We start with a 91-residue minibinder that has no reliably predicted way of sitting on its target, a secreted repeat protein with a Y-X4-D motif from Bacillales.

The target sequence, possibly a single domain of the protein: MTLYYFTKDEEGKSNCSDKCLENWPAFTAQDFEVPEGFNKDNFGTITREDTGEEQVTYKGYPLYYFVKDKAKGDVNGQGVKDVWYIVNTETTFE

The starting binder: GSSAYFNAWFFLDKKTGKYAVSAMYERDDEEFFPADAYILTDKQAKELAKLFKANDPKKFVALIKKYAKNAKKISFAKAKKLKRVRYKKKR

The predicted pose of the binder on its target:
Amino acid sequence: MTLYYFTKDEEGKSNCSDKCLENWPAFTAQDFEVPEGFNKDNFGTITREDTGEEQVTYKGYPLYYFVKDKAKGDVNGQGVKDVWYIVNTETTFE
Amino acid sequence: GSSAYFNAWFFLDKKTGKYAVSAMYERDDEEFFPADAYILTDKQAKELAKLFKANDPKKFVALIKKYAKNAKKISFAKAKKLKRVRYKKKR
């Protein structure tokens, strides 16, 4: 399933909680596998203060799913509200 | 529903004494969700901070929309390089 980042997050910190999290569930570490083409060294985890779950990060930034993506390859979250974007191997946070 | 999300970001530009301010508010079909930040005066930012601390999103959104009409914008990426001033929101 497609992974997204939130432009208002910070390195090591998710600012998406409550209603935001209902629409953009955290990508948790439980069944994490490095996506094809990615360098595993760019991934890490953070512990969410609100849920206690371990959320996967890419280059330090938290990753999410989108609830309206129903099938593998869906990208319905790209550009939503101008603050949600797909993570790919070229994604940077500067 | 009863589920809501309200957050605000205050970034102080120590060189000018002005703030870059952004917010996110979502409840049911109501939303205020600017991608960027607004460059506001110290006075304007402190009034918004008071409403954020009071956990009053409706007044906060009304006030920041009023200030935004004449405010310059700065991208959120650039605003994040400034000093974030964090306020504790009441429950």

All structures and effects on binding here are computed, not measured. Each mutant of the binder is built on the best design so far, the baseline, and compared with it.

What happens with N7D in the first strand, L40F in the fourth and D42E in the first helix? None of the original residues has a defined partner. The mutant ranks worse than the start. Its placement is also uncertain, so contacts cannot tell us why.

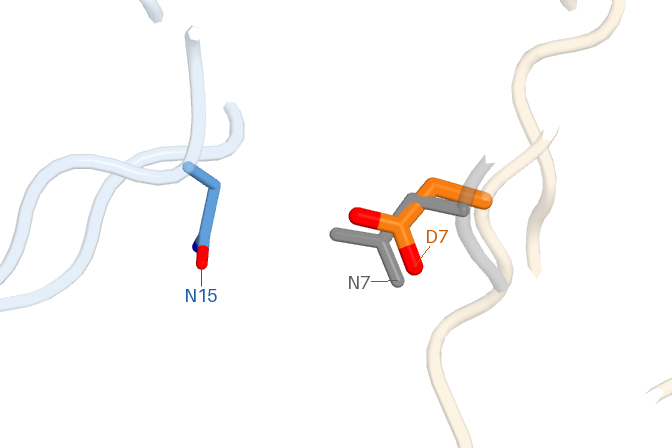
N7D near target Asn15, with the old side chain gray, the new one orange and the target blue. Only one of the repeated predictions is pictured each time, with dashes for its possible hydrogen bonds; the description keeps to bonds found in a majority of the models.

How about the loop mutations S3N, A4R and A35L, again at positions without established contacts? This mutant is inferior by the score. The larger side chains bring no definite docking arrangement to interpret, and the start remains the baseline.

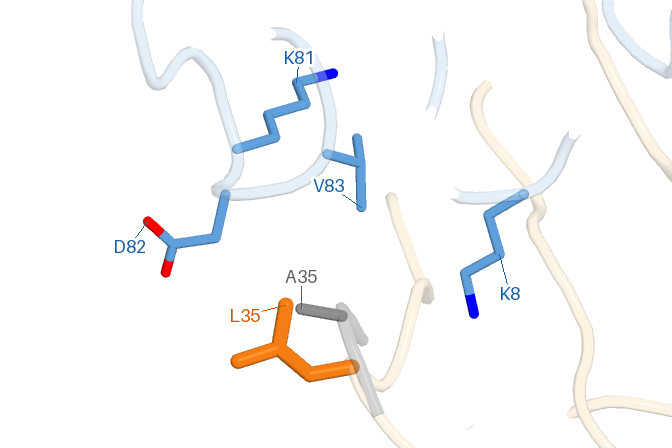
A35L with target Lys8, Lys81, Asp82 and Val83.

What if K14P puts a proline in a loop, P34L takes one out of the third strand, and L40F returns? There are still no old contacts to guide us. The mutant ranks far better and becomes the baseline, carrying all three mutations forward. The binder now docks in a well-defined way, with the backbone of its Leu34 hydrogen-bonded to target Lys8, while its Pro14 and Phe40 make no lasting contact. Proline lacks an amide hydrogen and fits poorly in strands, so removing it may help this strand meet the target, though the mutations' shares cannot be separated.

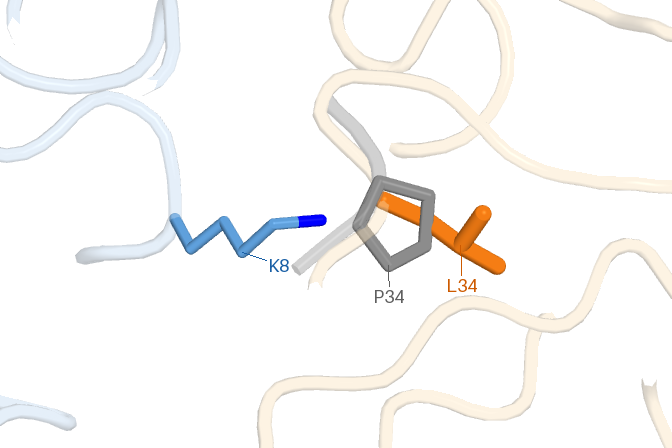
P34L beside target Lys8.

What should we expect from W9Q, E31S and R86K? In the binder's first strand, Trp9 lies against target Lys8 and Asn15 and hydrogen-bonds to the Lys8 backbone. Binder Glu31 grazes target Lys81, and Arg86, in a binder loop, forms a salt bridge with target Glu10. The mutations are predicted to diminish binding greatly. Gln9 keeps the hydrogen bond but loses the packing, Ser31 remains marginal, and Lys86 hardly reaches Glu10. Binder Ala35 gains a backbone bond to target Lys8, but losing the broad indole ring probably costs more.

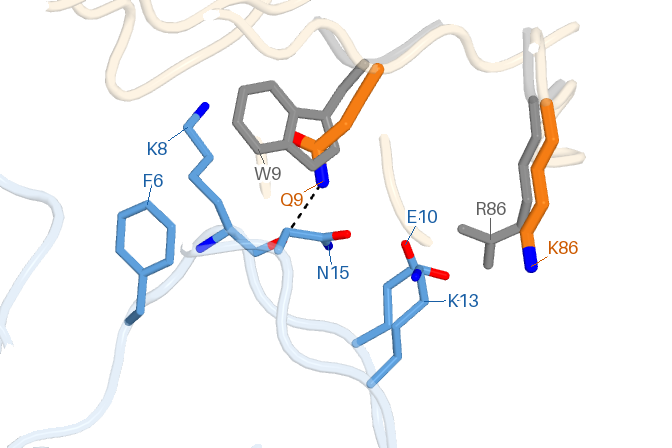
W9Q and R86K with target Phe6, Lys8, Glu10, Lys13 and Asn15.

How does the complex respond to E31R, F76E and R84Y? Binder Glu31 sits at the fringe, while Phe76, in the third helix, rests on target Thr7 and Lys8. Binder Arg84, in a loop, pairs with target Glu10 and hydrogen-bonds to Asn15. The mutant is far inferior by the score and can no longer be placed reliably. Plausibly, a carboxylate cannot replace the ring's packing, and neutral tyrosine cannot replace the charge pair.

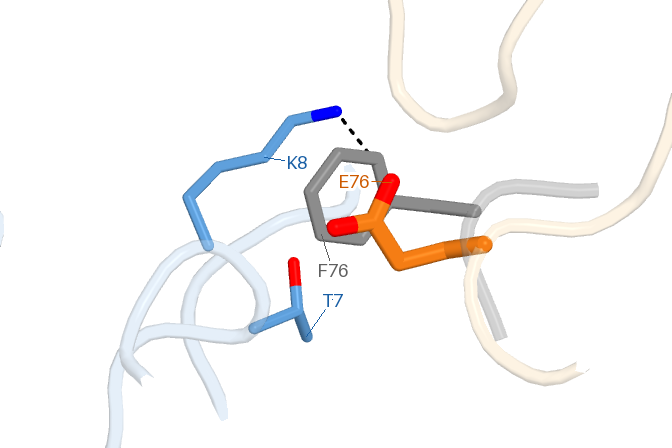
F76E beside target Thr7 and Lys8.

And A4Y, Y5W and N7T, around the start of the first strand? Binder Ala4 brushes target Asp18 and Lys19. Binder Tyr5 nestles against target Cys16, Lys19 and Cys20, and both it and Asn7 hydrogen-bond to the backbone of target Asn15. This mutant is expected to be a much weaker binder. Tyr4 gains nothing, and although Trp5 extends its packing to target Phe6, the bonds to Asn15 disappear. Binder Phe76 also leaves target Thr7. Extra bulk seems a poor substitute for well-placed polar groups here.

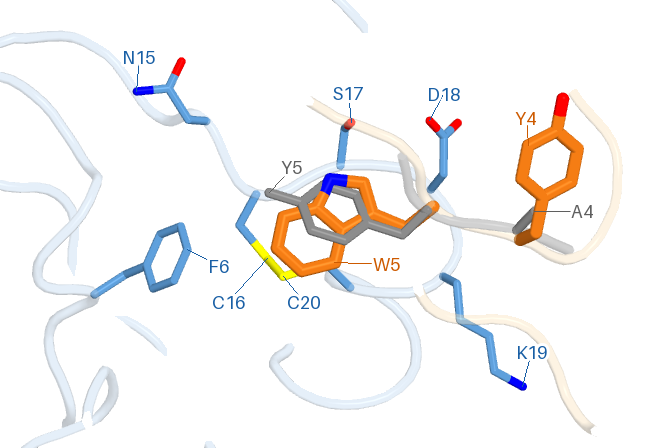
Y5W and A4Y with target Phe6 and Asn15 through Cys20.

Where do N7K, S22M and R86Y lead? Binder Asn7 bonds to target Asn15, Ser22 in the second strand hydrogen-bonds to target Lys8, and Arg86 pairs with target Glu10. The mutant ranks far worse, leaving no trustworthy model of the interface. Methionine may crowd a spot suited to a small hydroxyl, but any of these changes to polar contacts could contribute.

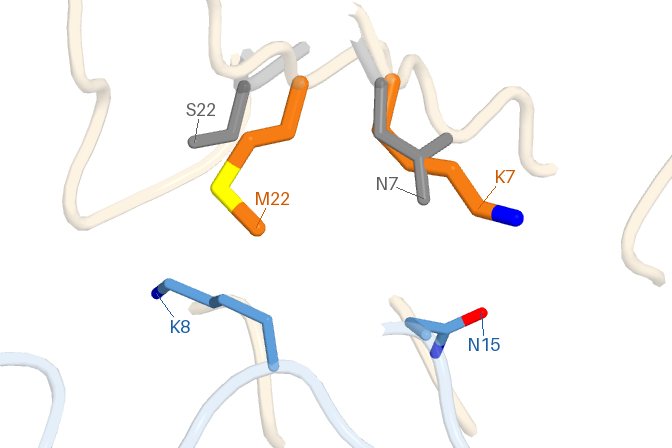
N7K and S22M with target Lys8 and Asn15.

What do Y5F, L34Y and A35Q do? Binder Tyr5 both packs and hydrogen-bonds, Leu34 meets target Lys8 through its backbone, and Ala35 leans on target Asp82. The set is predicted to destabilize the complex. Phe5 retains the packing but loses the bond to target Asn15. Tyr34 keeps its backbone bond, Gln35 adds one to Lys8 while staying on Asp82, and binder Arg86 gains contact with target Lys13. The missing hydroxyl at position 5 is therefore the likeliest cause.

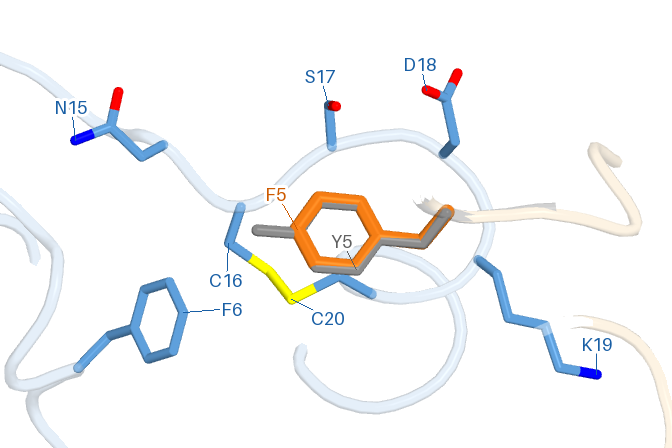
Y5F with target Phe6 and Asn15 through Cys20.

Suppose the mutations are Y5D, L34D and R86Y: what then? The original residues engage the target's Cys16 patch, Lys8 and Glu10, respectively. The result is far inferior by the score, and the docking becomes uncertain. Aspartate is short, charged and a poor strand former, so it may undermine both the packing and the binder's strands.

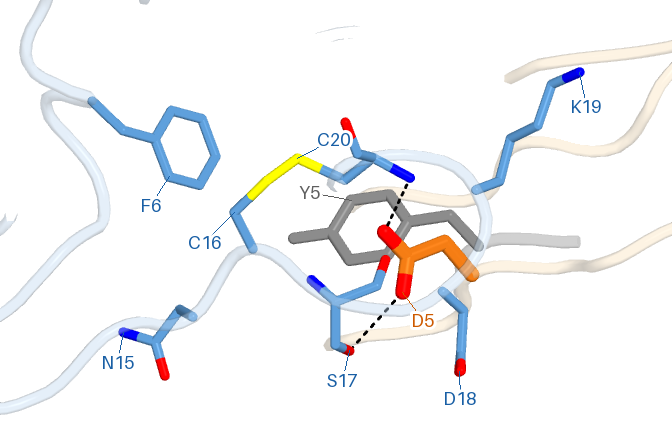
Y5D with target Phe6 and Asn15 through Cys20.

How would you rank A35E, I64F and F76N? Binder Ala35 touches target Asp82, Ile64 in the second helix has no regular target partner, and Phe76 covers target Thr7 and Lys8. Binding is predicted to diminish sharply, and no clear docking emerges. Glutamate could repel Asp82, asparagine lacks the ring's surface, and Phe64 might disturb the binder's own fold.

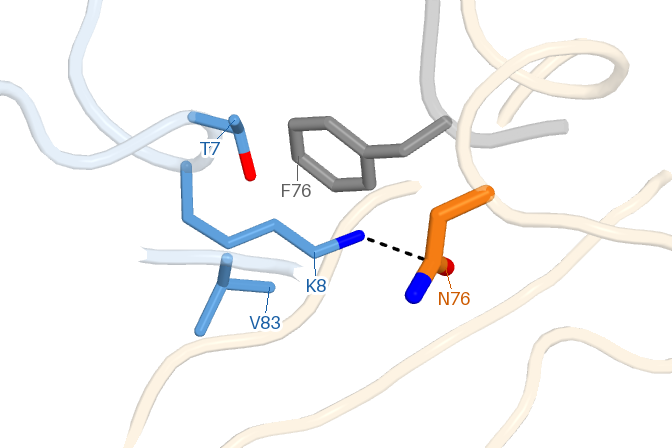
F76N with target Thr7, Lys8 and Val83.

What about L34I, F76W and R86M? These replace the binder residues that bond to target Lys8, cover Thr7 and Lys8, and pair with Glu10. The mutant ranks about level with the baseline, which stays. Ile34 keeps the backbone bond, and Trp76 preserves the packing while adding a hydrogen bond to the Thr7 backbone. Met86 makes no lasting contact, binder Lys80 loses its bond to target Asp9, and binder Ala35 trades target Asp82 for a backbone bond to Lys8. Gains and losses may cancel, and position 76 appears to accept another aromatic ring.

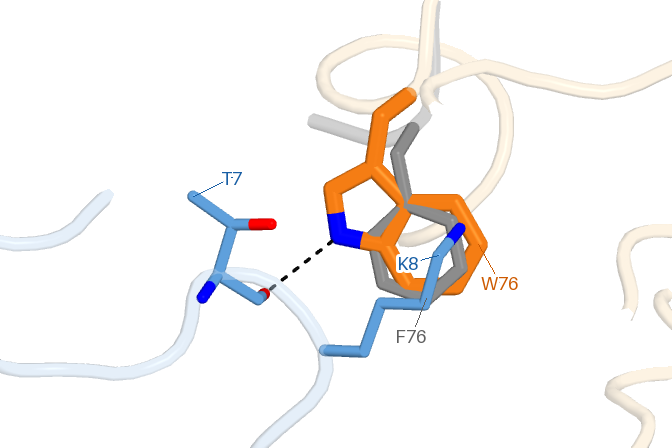
F76W beside target Thr7 and Lys8.

Which way do N7E, D42E and I74V move the design? Binder Asn7 bonds to the backbone of target Asn15, whereas the binder's Asp42 and loop residue Ile74 have no persistent target contacts. This mutant is superior by the score, and all three mutations join the baseline. Yet Glu7 only skims Asn15, and neither Glu42 nor Val74 engages the target. The contacts at these positions do not explain the gain.

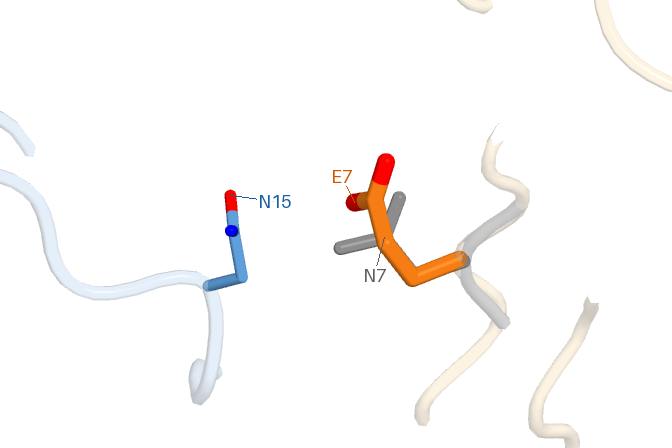
N7E beside target Asn15.

On this baseline, what follows from A35Q, F76L and R84M? Binder Ala35 rests on target Asp82, Phe76 on target Thr7 and Lys8, and Arg84 links to target Glu10 and Asn15. The mutant ranks far worse and has no dependable placement. Leucine is hydrophobic but lacks a flat aromatic face, and methionine has length without charge, so either may be responsible, perhaps along with the larger Gln35.

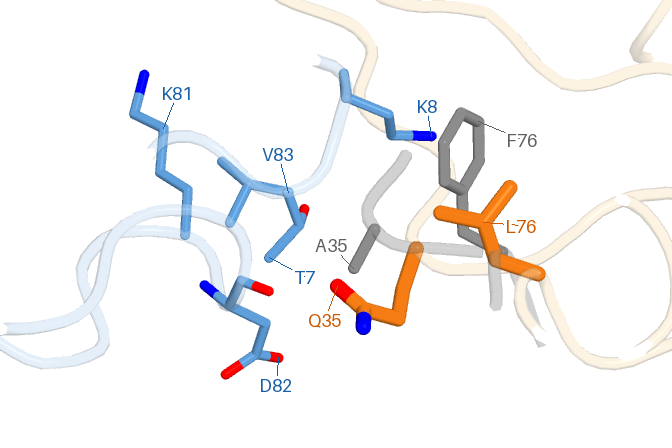
A35Q and F76L with target Thr7, Lys8 and Lys81 through Val83.

What is the effect of M24Q, L34I and R84D? Binder Met24, in the second strand, fits against target Phe6, Lys8 and Val83, while Leu34 bonds to target Lys8 and Arg84 to target Glu10 and Asn15. The combination is predicted to destabilize the complex greatly. The binder shifts, none of the new residues holds a contact, and its Trp9, Ala35 and Lys80 lose interactions too. Since L34I appeared earlier without net harm, suspicion falls on polar Gln24 facing a hydrophobic patch and on Asp84 repelling Glu10.

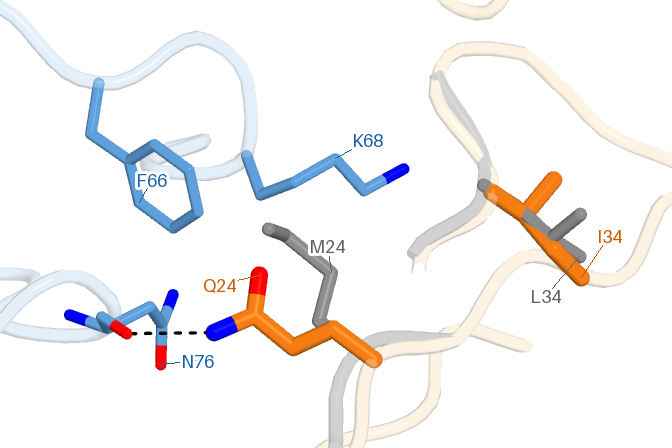
M24Q and L34I, with the old binder overlaid on the new pose and target Phe66, Lys68 and Asn76 drawn.

How do D36G, K80S and R86K fare? Binder Asp36, in a loop, grazes target Lys8, and Lys80 reaches from the third helix to hydrogen-bond with the backbone of target Thr7 and Asp9. Binder Arg86 pairs with target Glu10 while lying against the like-charged Lys13. The mutant is expected to be a weaker binder. Gly36 stays marginal and Lys86 keeps the salt bridge, but Ser80 loses contact. Binder Trp9 and Met24 also lose their packing against target Phe6 and Val83, respectively. Serine is probably too short for lysine's job, though the other mutations may contribute.

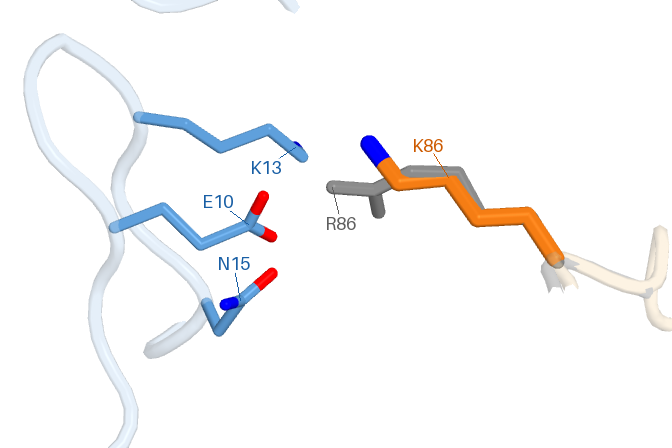
R86K with target Glu10, Lys13 and Asn15.

What would you predict for E31P, A35P and R86F? Binder Glu31 brushes target Lys81 from the third strand, Ala35 sits on target Asp82, and Arg86 meets target Glu10 and Lys13. This mutant is far inferior by the score. Pro31 loses touch, Pro35 only skims the surface, and Phe86 lies against Lys13 with no salt bridge. Binder Ser3 also loses its bond to target Glu22. Prolines in and beside this strand may distort it, echoing our reading of P34L.

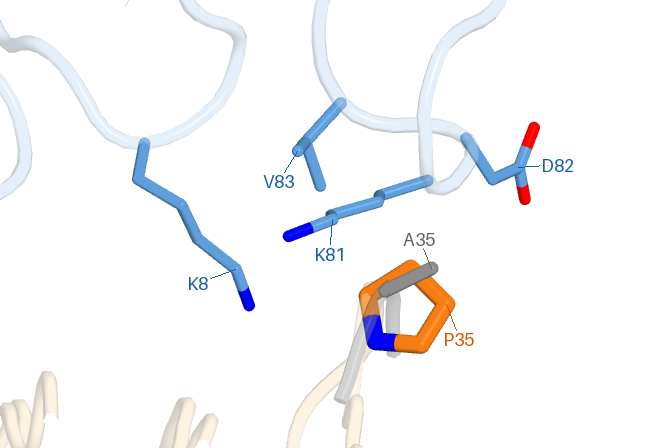
A35P with target Lys8, Lys81, Asp82 and Val83.

What comes of S3K, M24I and A35M? Binder Ser3 hydrogen-bonds to target Glu22 and the Lys19 backbone, Met24 spans target Phe6, Lys8 and Val83, and Ala35 touches target Asp82. The mutant ranks far worse. Lys3 gives up Glu22 but lies on target Asp18 and bonds backbone to backbone with Lys19. Ile24 loses Val83, while Met35 keeps Asp82 and adds a backbone bond to Lys8. Binder Ser2 and Asp28 even gain polar links to target Glu22 and Lys19, respectively. Branched isoleucine may fit less well than flexible methionine, but the contacts do not readily explain so large a drop.

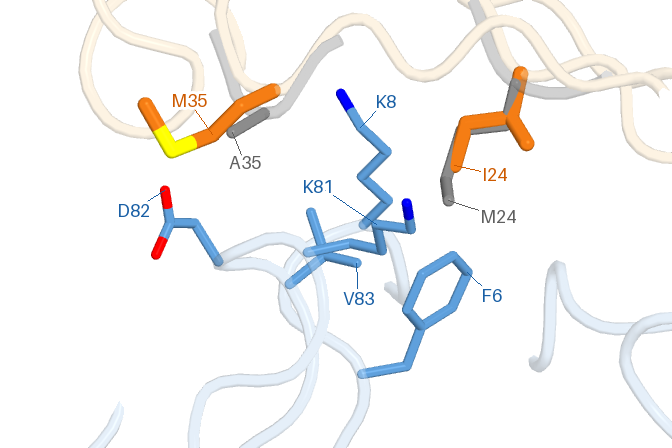
A35M and M24I with target Phe6, Lys8 and Lys81 through Val83.

The best design overall carries N7E, K14P, P34L, L40F, D42E and I74V. It ranks far better than the start, and its interface is predicted with confidence.

Its sequence: GSSAYFEAWFFLDPKTGKYAVSAMYERDDEEFFLADAYIFTEKQAKELAKLFKANDPKKFVALIKKYAKNAKKVSFAKAKKLKRVRYKKKR

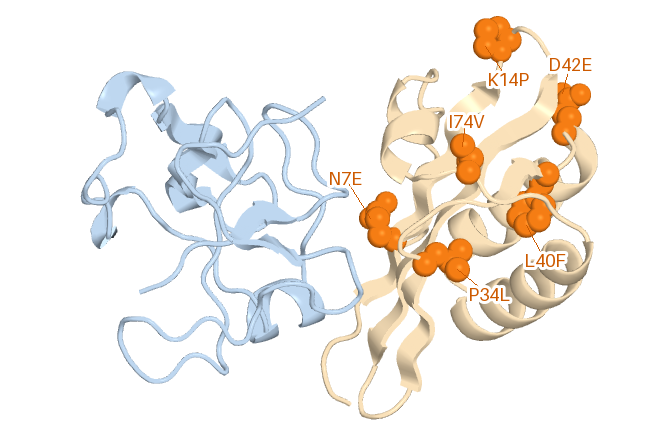
The final complex, with the target pale blue, the binder pale orange and side chains that differ from the start as orange spheres.

So what does this target want? Because the mutations came in groups, each preference is an inference. The predictions favor a binder that surrounds target Lys8 and its neighbors with tryptophan at position 9, a small hydroxyl at 22, methionine at 24, an aromatic ring at 76 and a backbone free to hydrogen-bond at 34. They also favor tyrosine at binder position 5, its ring against target Cys16, Lys19 and Cys20 and its hydroxyl at the Asn15 backbone.

Around that center, they favor serine at 3 for target Glu22, alanine at 35 beside target Asp82, lysine at 80 for the target's backbone, and arginine at 84 for target Glu10. Arginine at 86 also suits Glu10 but seems more negotiable. They disfavor prolines in or beside the third strand, small or polar replacements for the packing residues, and acidic side chains facing target Glu10 or Asp82.